Researcher: The target is the DNA repair protein MmcB-related protein from Alphaproteobacteria: MTDPHEPPDSGAIAPSPDAPLSSDPVALEILRGTARMLIDAGLTPIAEFTLPNGRRADIAALDRTGILTIIEIKSSLADFRSDQKWPEYAEYCDRFFFAVKPDFPREILPAACGLILADRYGAEILRPAAPAPPLTAARRKVLTLRFARTASLRLAAVIDPGLKARSEAKDI

The starting nanobody, numbered sequentially along its chain, is: QLQLVESGGGLVQAGGSMRLSCAASRNIVDYVVGWHRQAPGKQRELVAKIYKESTYYADSVKGRFTISRDNTKNTVYLQMNSLKVEDTAVYYCAAAGLIPGPNYWGQGTQVTVSS

Folding the sequences together gives this model.
């Protein structure tokens, strides 16, 4: 429920780093193009994936062998400057990328990370990600189970929207 | 399947130099190759990477370390100059192609910098 006393959103103010992707039209375009590229490459993506440390990754994708890719969308320079949390993702993935529009000032992005250029229709990898340190078997299991459960519950809610309330009541 | 073997580690005095080698079992032209290090009690960190003509260096080693590749020998090098005690770590070679595909890791080589 929206707070009626909340100030109007200004087009000049960058979205909060933890805001839903749905509140940022540029981020939604990048998500759309990136997800299409990931599917074409044989990966299975989900948006807004919550990691065991409580951080929410913008996109997480698994390949057939369980290699986990995390992709953080940056829609504007202000979005990147306000985000101090992206280094925490290295513990929870095999590869890390930023995804941005082609006109983004990409030189400010850490050169250590992979880089994806995306628009609403597709994406390309401009710079591949170096391998992250190997996930332990225990952490890989936790991440894979979390991914599967997240995807399953979201699919269930698409099929039957009443299931979302049921799963929340059971704290699944 | 790609195998990576590191060599060239050992003991060196602070201020000294050392070159690490990462020999790949096959052609690595289309791979990003990186050197990582893990000091005792610390997390593994990326030190340098090379992809085609592009290189990256961590701030802690910039100006002192140089990554290079010789595609005819399927080998990537890390030239380490002006070594410091805090450079002491196990150094790992790692490689990845474009997605999809696995990441490949070497077994590591110890570098010890004595004061």

Modeller: All the structures and binding effects here are computed, not measured.

Researcher: What does G101R do? That glycine in the binder's CDR3 loop hydrogen-bonds through its backbone to target R95.

Modeller: It ranks far lower than the starting design. No reliable pose emerges, so the cause is uncertain, but a side chain may crowd the backbone's approach to target R95.

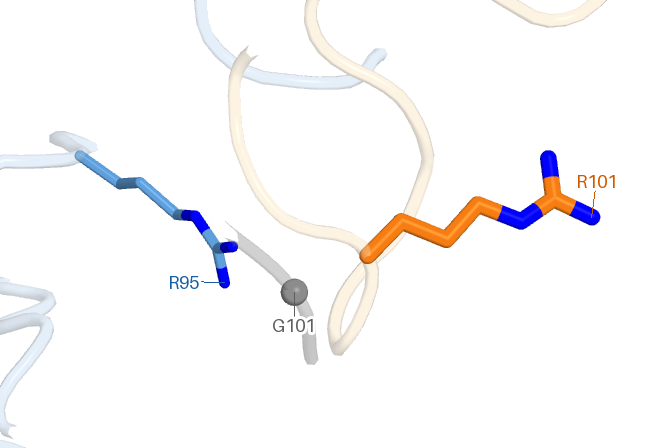
G101R near target R95, with the old residue in gray, the new one in orange and the target in blue. Throughout, dashed lines are the polar contacts of just the one model drawn; the description keeps to bonds found in a majority of the models.

Researcher: Also in CDR3, N103 hydrogen-bonds to the target's R95 and D94 backbone and rests against its P131. What about N103K?

Modeller: Predicted binding is greatly reduced, and the lysine's contacts cannot be assigned. It probably cannot reproduce the amide's hydrogen bonds, and it would bring a positive charge near target R95.

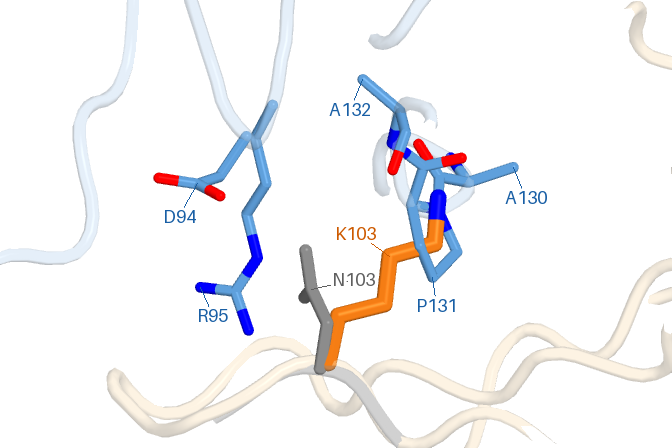
N103K overlaid on the earlier design's pose, with target D94, R95 and P131.

Researcher: And N103D, replacing that same hydrogen-bonding amide with an acid?

Modeller: It comes out behind in the prediction, without a dependable pose. Aspartate might seem a good partner for target R95, but it cannot donate a hydrogen bond, and shielding its charge from water beside target P131 may be costly.

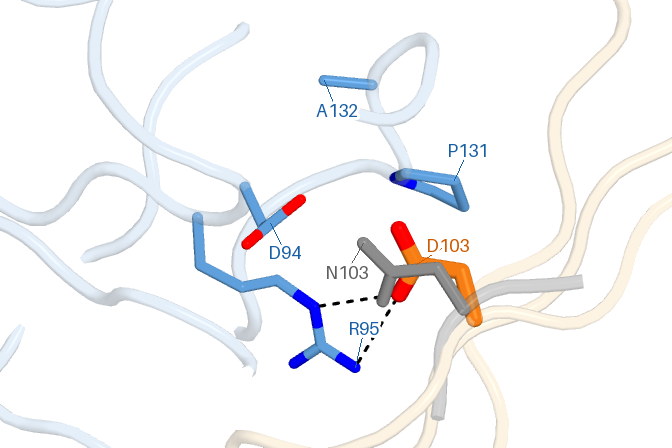
N103D with target D94, R95, P131 and A132.

Researcher: Back at the glycine whose backbone meets target R95, how does G101L fare?

Modeller: It ranks far lower, and its placement is uncertain. Leucine is uncharged, so charge alone is unlikely to explain the arginine result. Bulk or an altered loop shape would fit both.

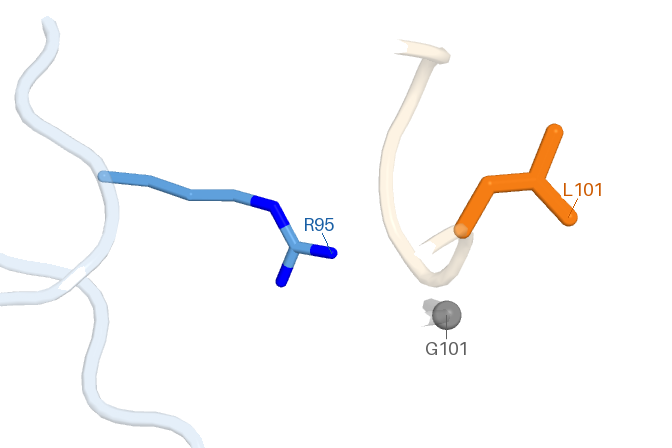
G101L beside target R95.

Researcher: In CDR2, the binder's Y51 lies against target P128. What happens with Y51L?

Modeller: The substitution is predicted to destabilize the complex greatly. There is no trustworthy structure to inspect, but aromatic rings often stack well on proline, and branched leucine may be a poor substitute for that flat face.

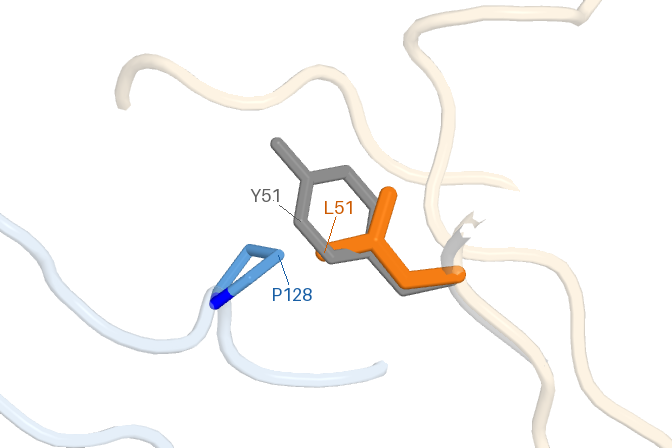
Y51L overlaid on the earlier design's pose, with target P128.

Researcher: The binder's A95, in CDR3, only grazes target P131. How does A95L compare?

Modeller: It ranks lower. Leucine still makes only marginal contact with that proline, so the contacts do not explain the drop. The extra bulk may disturb the base of the binder's own loop.

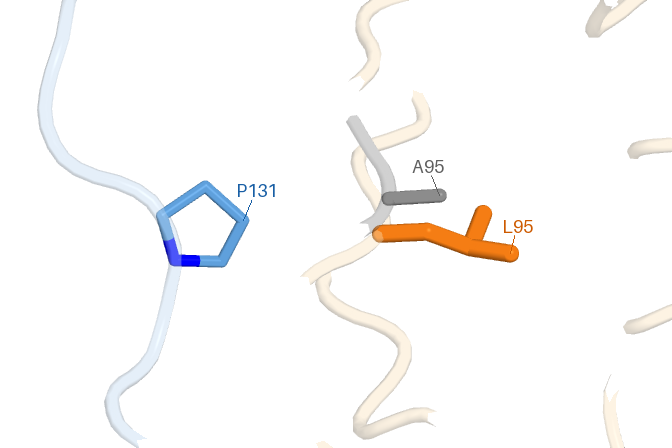
A95L near target P131.

Researcher: What about V32L in CDR1, where valine touches target P128 and A130?

Modeller: Predicted binding is reduced, and the new contacts are unclear. Both side chains are hydrophobic, which suggests a problem of shape: leucine may reach too far for a space that valine fits.

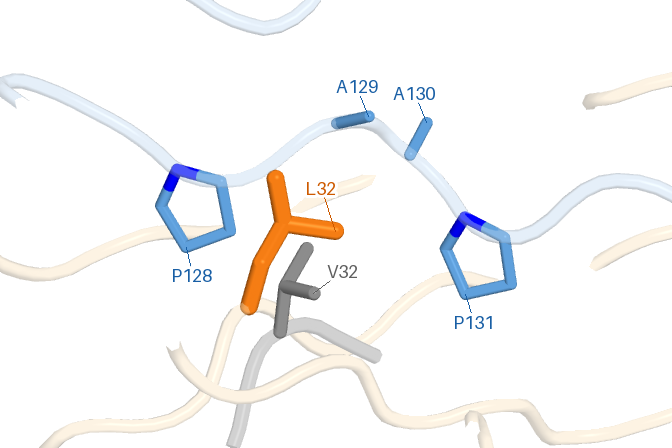
V32L alongside target P128, A129, A130 and P131.

Researcher: A96 in CDR3 sits against target P131. What does A96R give?

Modeller: It comes out far behind, with no well-defined binding arrangement. A methyl group can lie close to a proline ring, whereas long, charged arginine probably lacks room there.

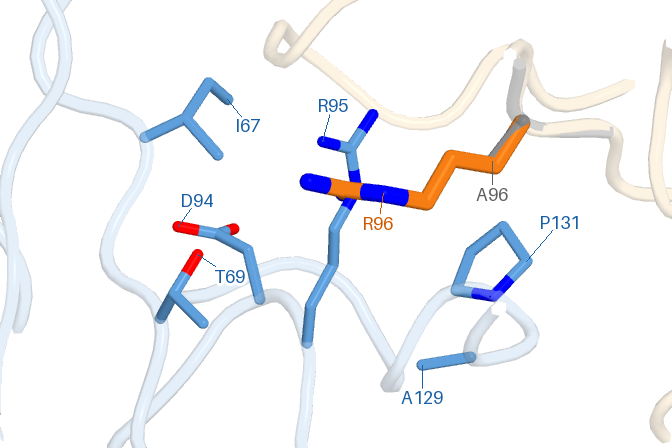
A96R overlaid on the earlier design's pose, with target I67, D94, R95 and P131.

Researcher: G101D puts an acid where glycine's backbone bonds to target R95. How does that rank?

Modeller: Far lower than the starting design. The prediction cannot place this variant reliably, so there is no evidence of a salt bridge. Even a complementary charge seems unable to make up for losing glycine.

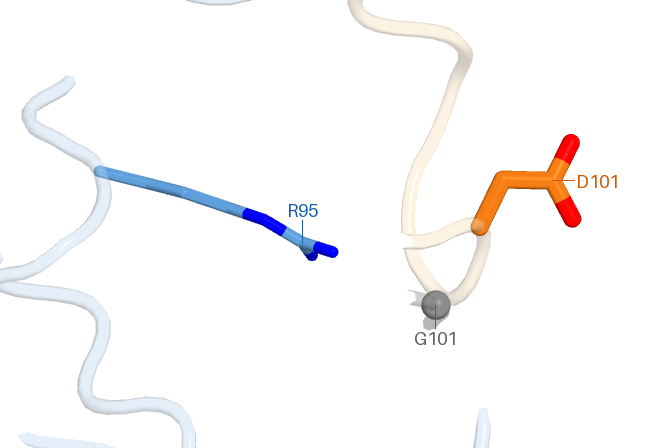
G101D beside target R95.

Researcher: And G101Y, with an aromatic ring at that same backbone contact?

Modeller: Predicted binding is sharply reduced, again with an uncertain pose. Basic, aliphatic, acidic and aromatic replacements all fall far behind, suggesting that the loop depends on glycine's small size or its unusual range of backbone angles.

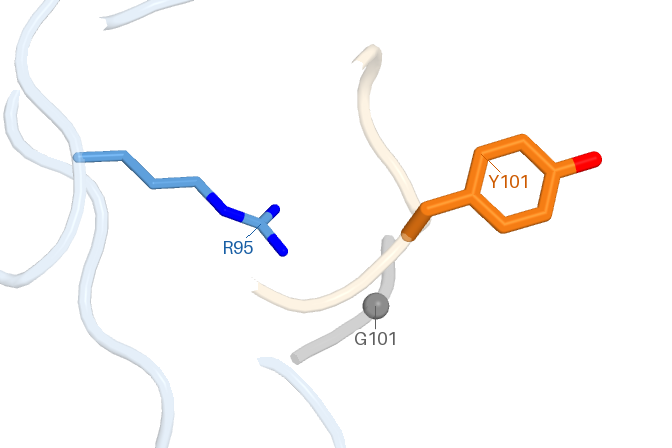
G101Y near target R95.

Researcher: Next door in CDR3, P100 contacts target A41. What is the effect of P100K?

Modeller: It ranks far higher and becomes the best design so far, so P100K is carried forward. Lysine hydrogen-bonds to the backbone of target A41 and lies against target L43 and D63, while its own backbone bonds to target R95.

Elsewhere, the backbone of binder G97 gains a hydrogen bond to target R95, and binder I99 reaches target L38. Binder K49 gains contact with target A130 but loses its bond to the target's A111 backbone, and binder W105 loses contact with target A132. Removing proline's rigid ring may let CDR3 settle more closely around target R95, while lysine supplies both a nonpolar stem and a polar tip. This variant does not separate those effects.

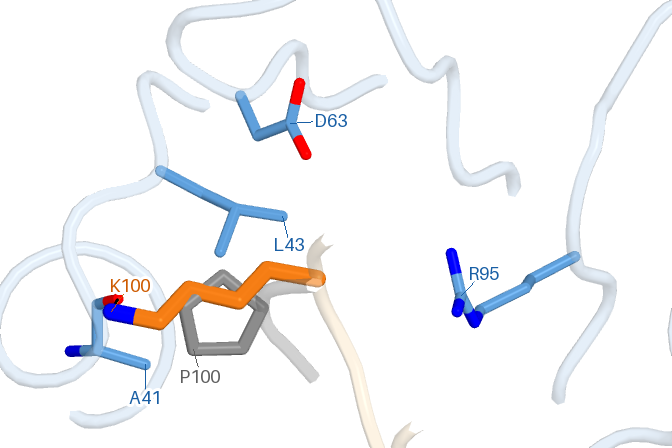
P100K with target A41, L43, D63 and R95.

Researcher: On that background, what does A95K do at the binder alanine that just brushes target P131?

Modeller: It comes out far behind the best design so far, and its contacts cannot be read with confidence. Taken with A95L, this suggests little room at the base of CDR3, with charge perhaps adding a further cost.

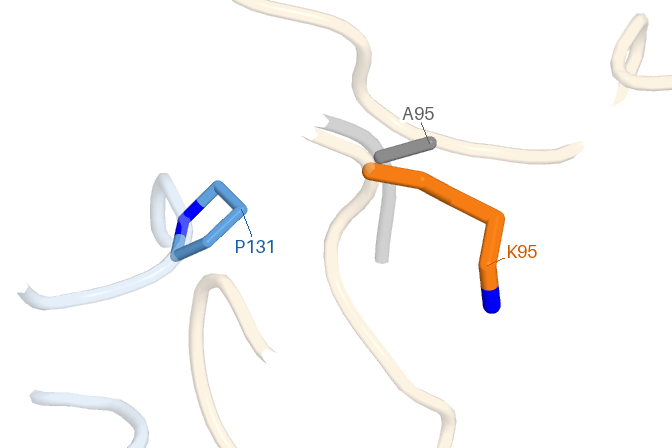
A95K overlaid on the earlier design's pose, with target P131.

Researcher: How about Y51N, replacing the CDR2 ring that rests on target P128 with a small amide?

Modeller: That is predicted to destabilize the complex greatly, leaving no convincing pose. Neither hydrophobic leucine nor polar asparagine stands in for tyrosine, so the broad ring is probably what matters.

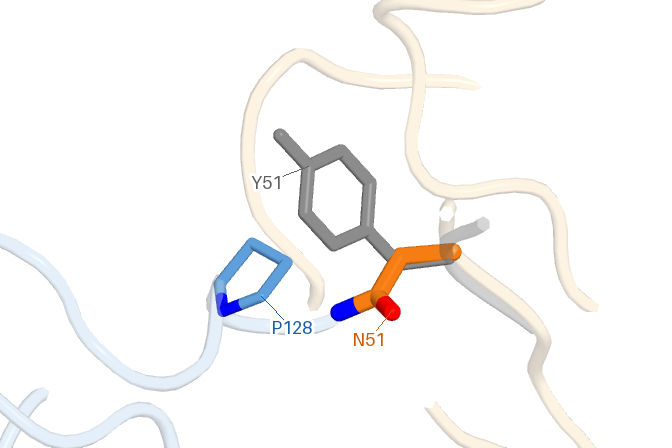
Y51N overlaid on the earlier design's pose, with target P128.

Researcher: L98 in CDR3 also touches target P128. Where does L98F land?

Modeller: It ranks lower than the best design so far. Phenylalanine keeps that contact and adds target I125, while binder V32 picks up target A130. These added contacts do not account for the result, though the rigid ring might strain the loop.

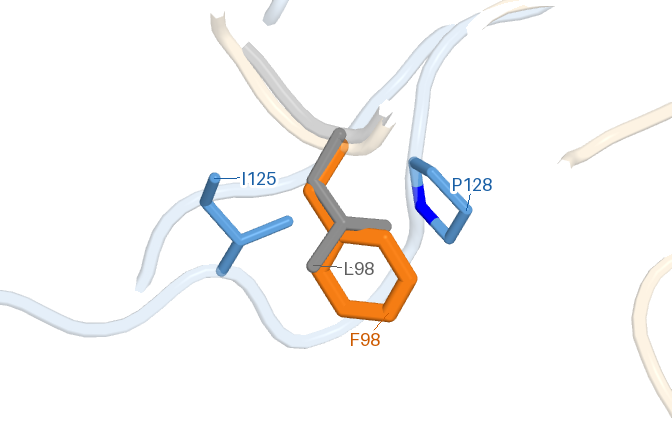
L98F with target I125 and P128.

Researcher: What about N103L, at the CDR3 asparagine that bonds to the target's D94 backbone and R95 and touches its P131?

Modeller: Predicted binding is improved, and the substitution is kept. Leucine gives up those hydrogen bonds and nestles against target I67, D94 and P131. Binder V32 gains contact with target A130, binder I99 with target M37, and binder K100 with target A41, although its hydrogen bond to that residue's backbone goes. Also lost are binder L46's contact with target A112 and a bond from the binder's G101 backbone to target D63.

Since lysine and aspartate both rank lower here, the likely reading is that this partly nonpolar site suits an uncharged side chain, and that hydrophobic packing outweighs the amide's hydrogen bonds.

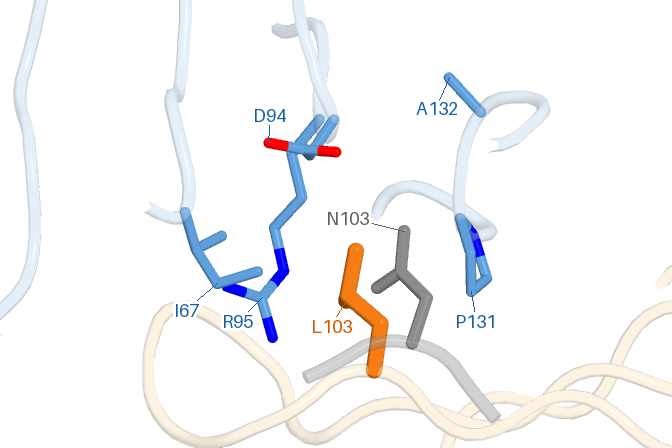
N103L with target I67, D94, R95 and P131.

Researcher: Which design is best overall?

Modeller: The one carrying P100K and N103L, which ranks far higher than the start and has a confidently predicted interface: QLQLVESGGGLVQAGGSMRLSCAASRNIVDYVVGWHRQAPGKQRELVAKIYKESTYYADSVKGRFTISRDNTKNTVYLQMNSLKVEDTAVYYCAAAGLIKGPLYWGQGTQVTVSS

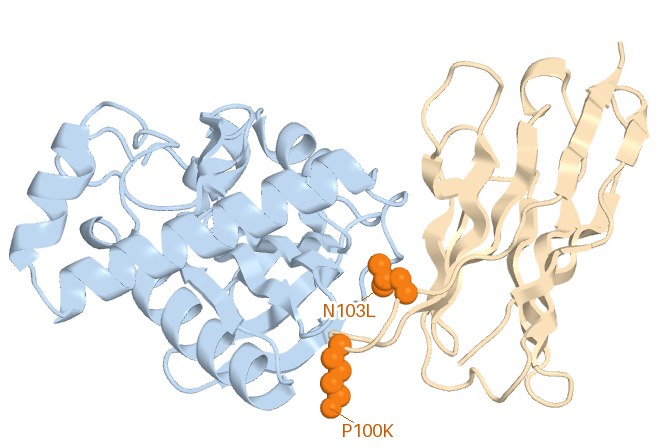
The final complex, with the target in pale blue, the binder in pale orange and the P100K and N103L side chains as orange spheres.

Researcher: What does this target want from a binder?

Modeller: The predictions favor close, largely nonpolar packing along the target's proline-rich stretch from P128 to P134. Binder V32, Y51 and L98 meet target P128, while binder A94, A96, L103 and W105 surround target P131. Binder H36 and K49 add hydrogen bonds to the target's backbone. In CDR3, the backbone at G97, I99, K100 and G101 bonds to target R95, and the I99 side chain covers target M37, L38, F97 and I125. No variant tests the binder's H36, K49, A94, G97, I99 or W105, so their roles rest on the modelled structure alone.

At the binder positions that are varied, the predictions favor glycine at 101, the aromatic tyrosine at 51, small alanines at 95 and 96, lysine over proline at 100, and hydrophobic leucine at 103. They disfavor adding a side chain at 101, removing the ring at 51, placing either charge at 103, and enlarging 32, 95, 96 or 98, even where the larger residue touches more of the target.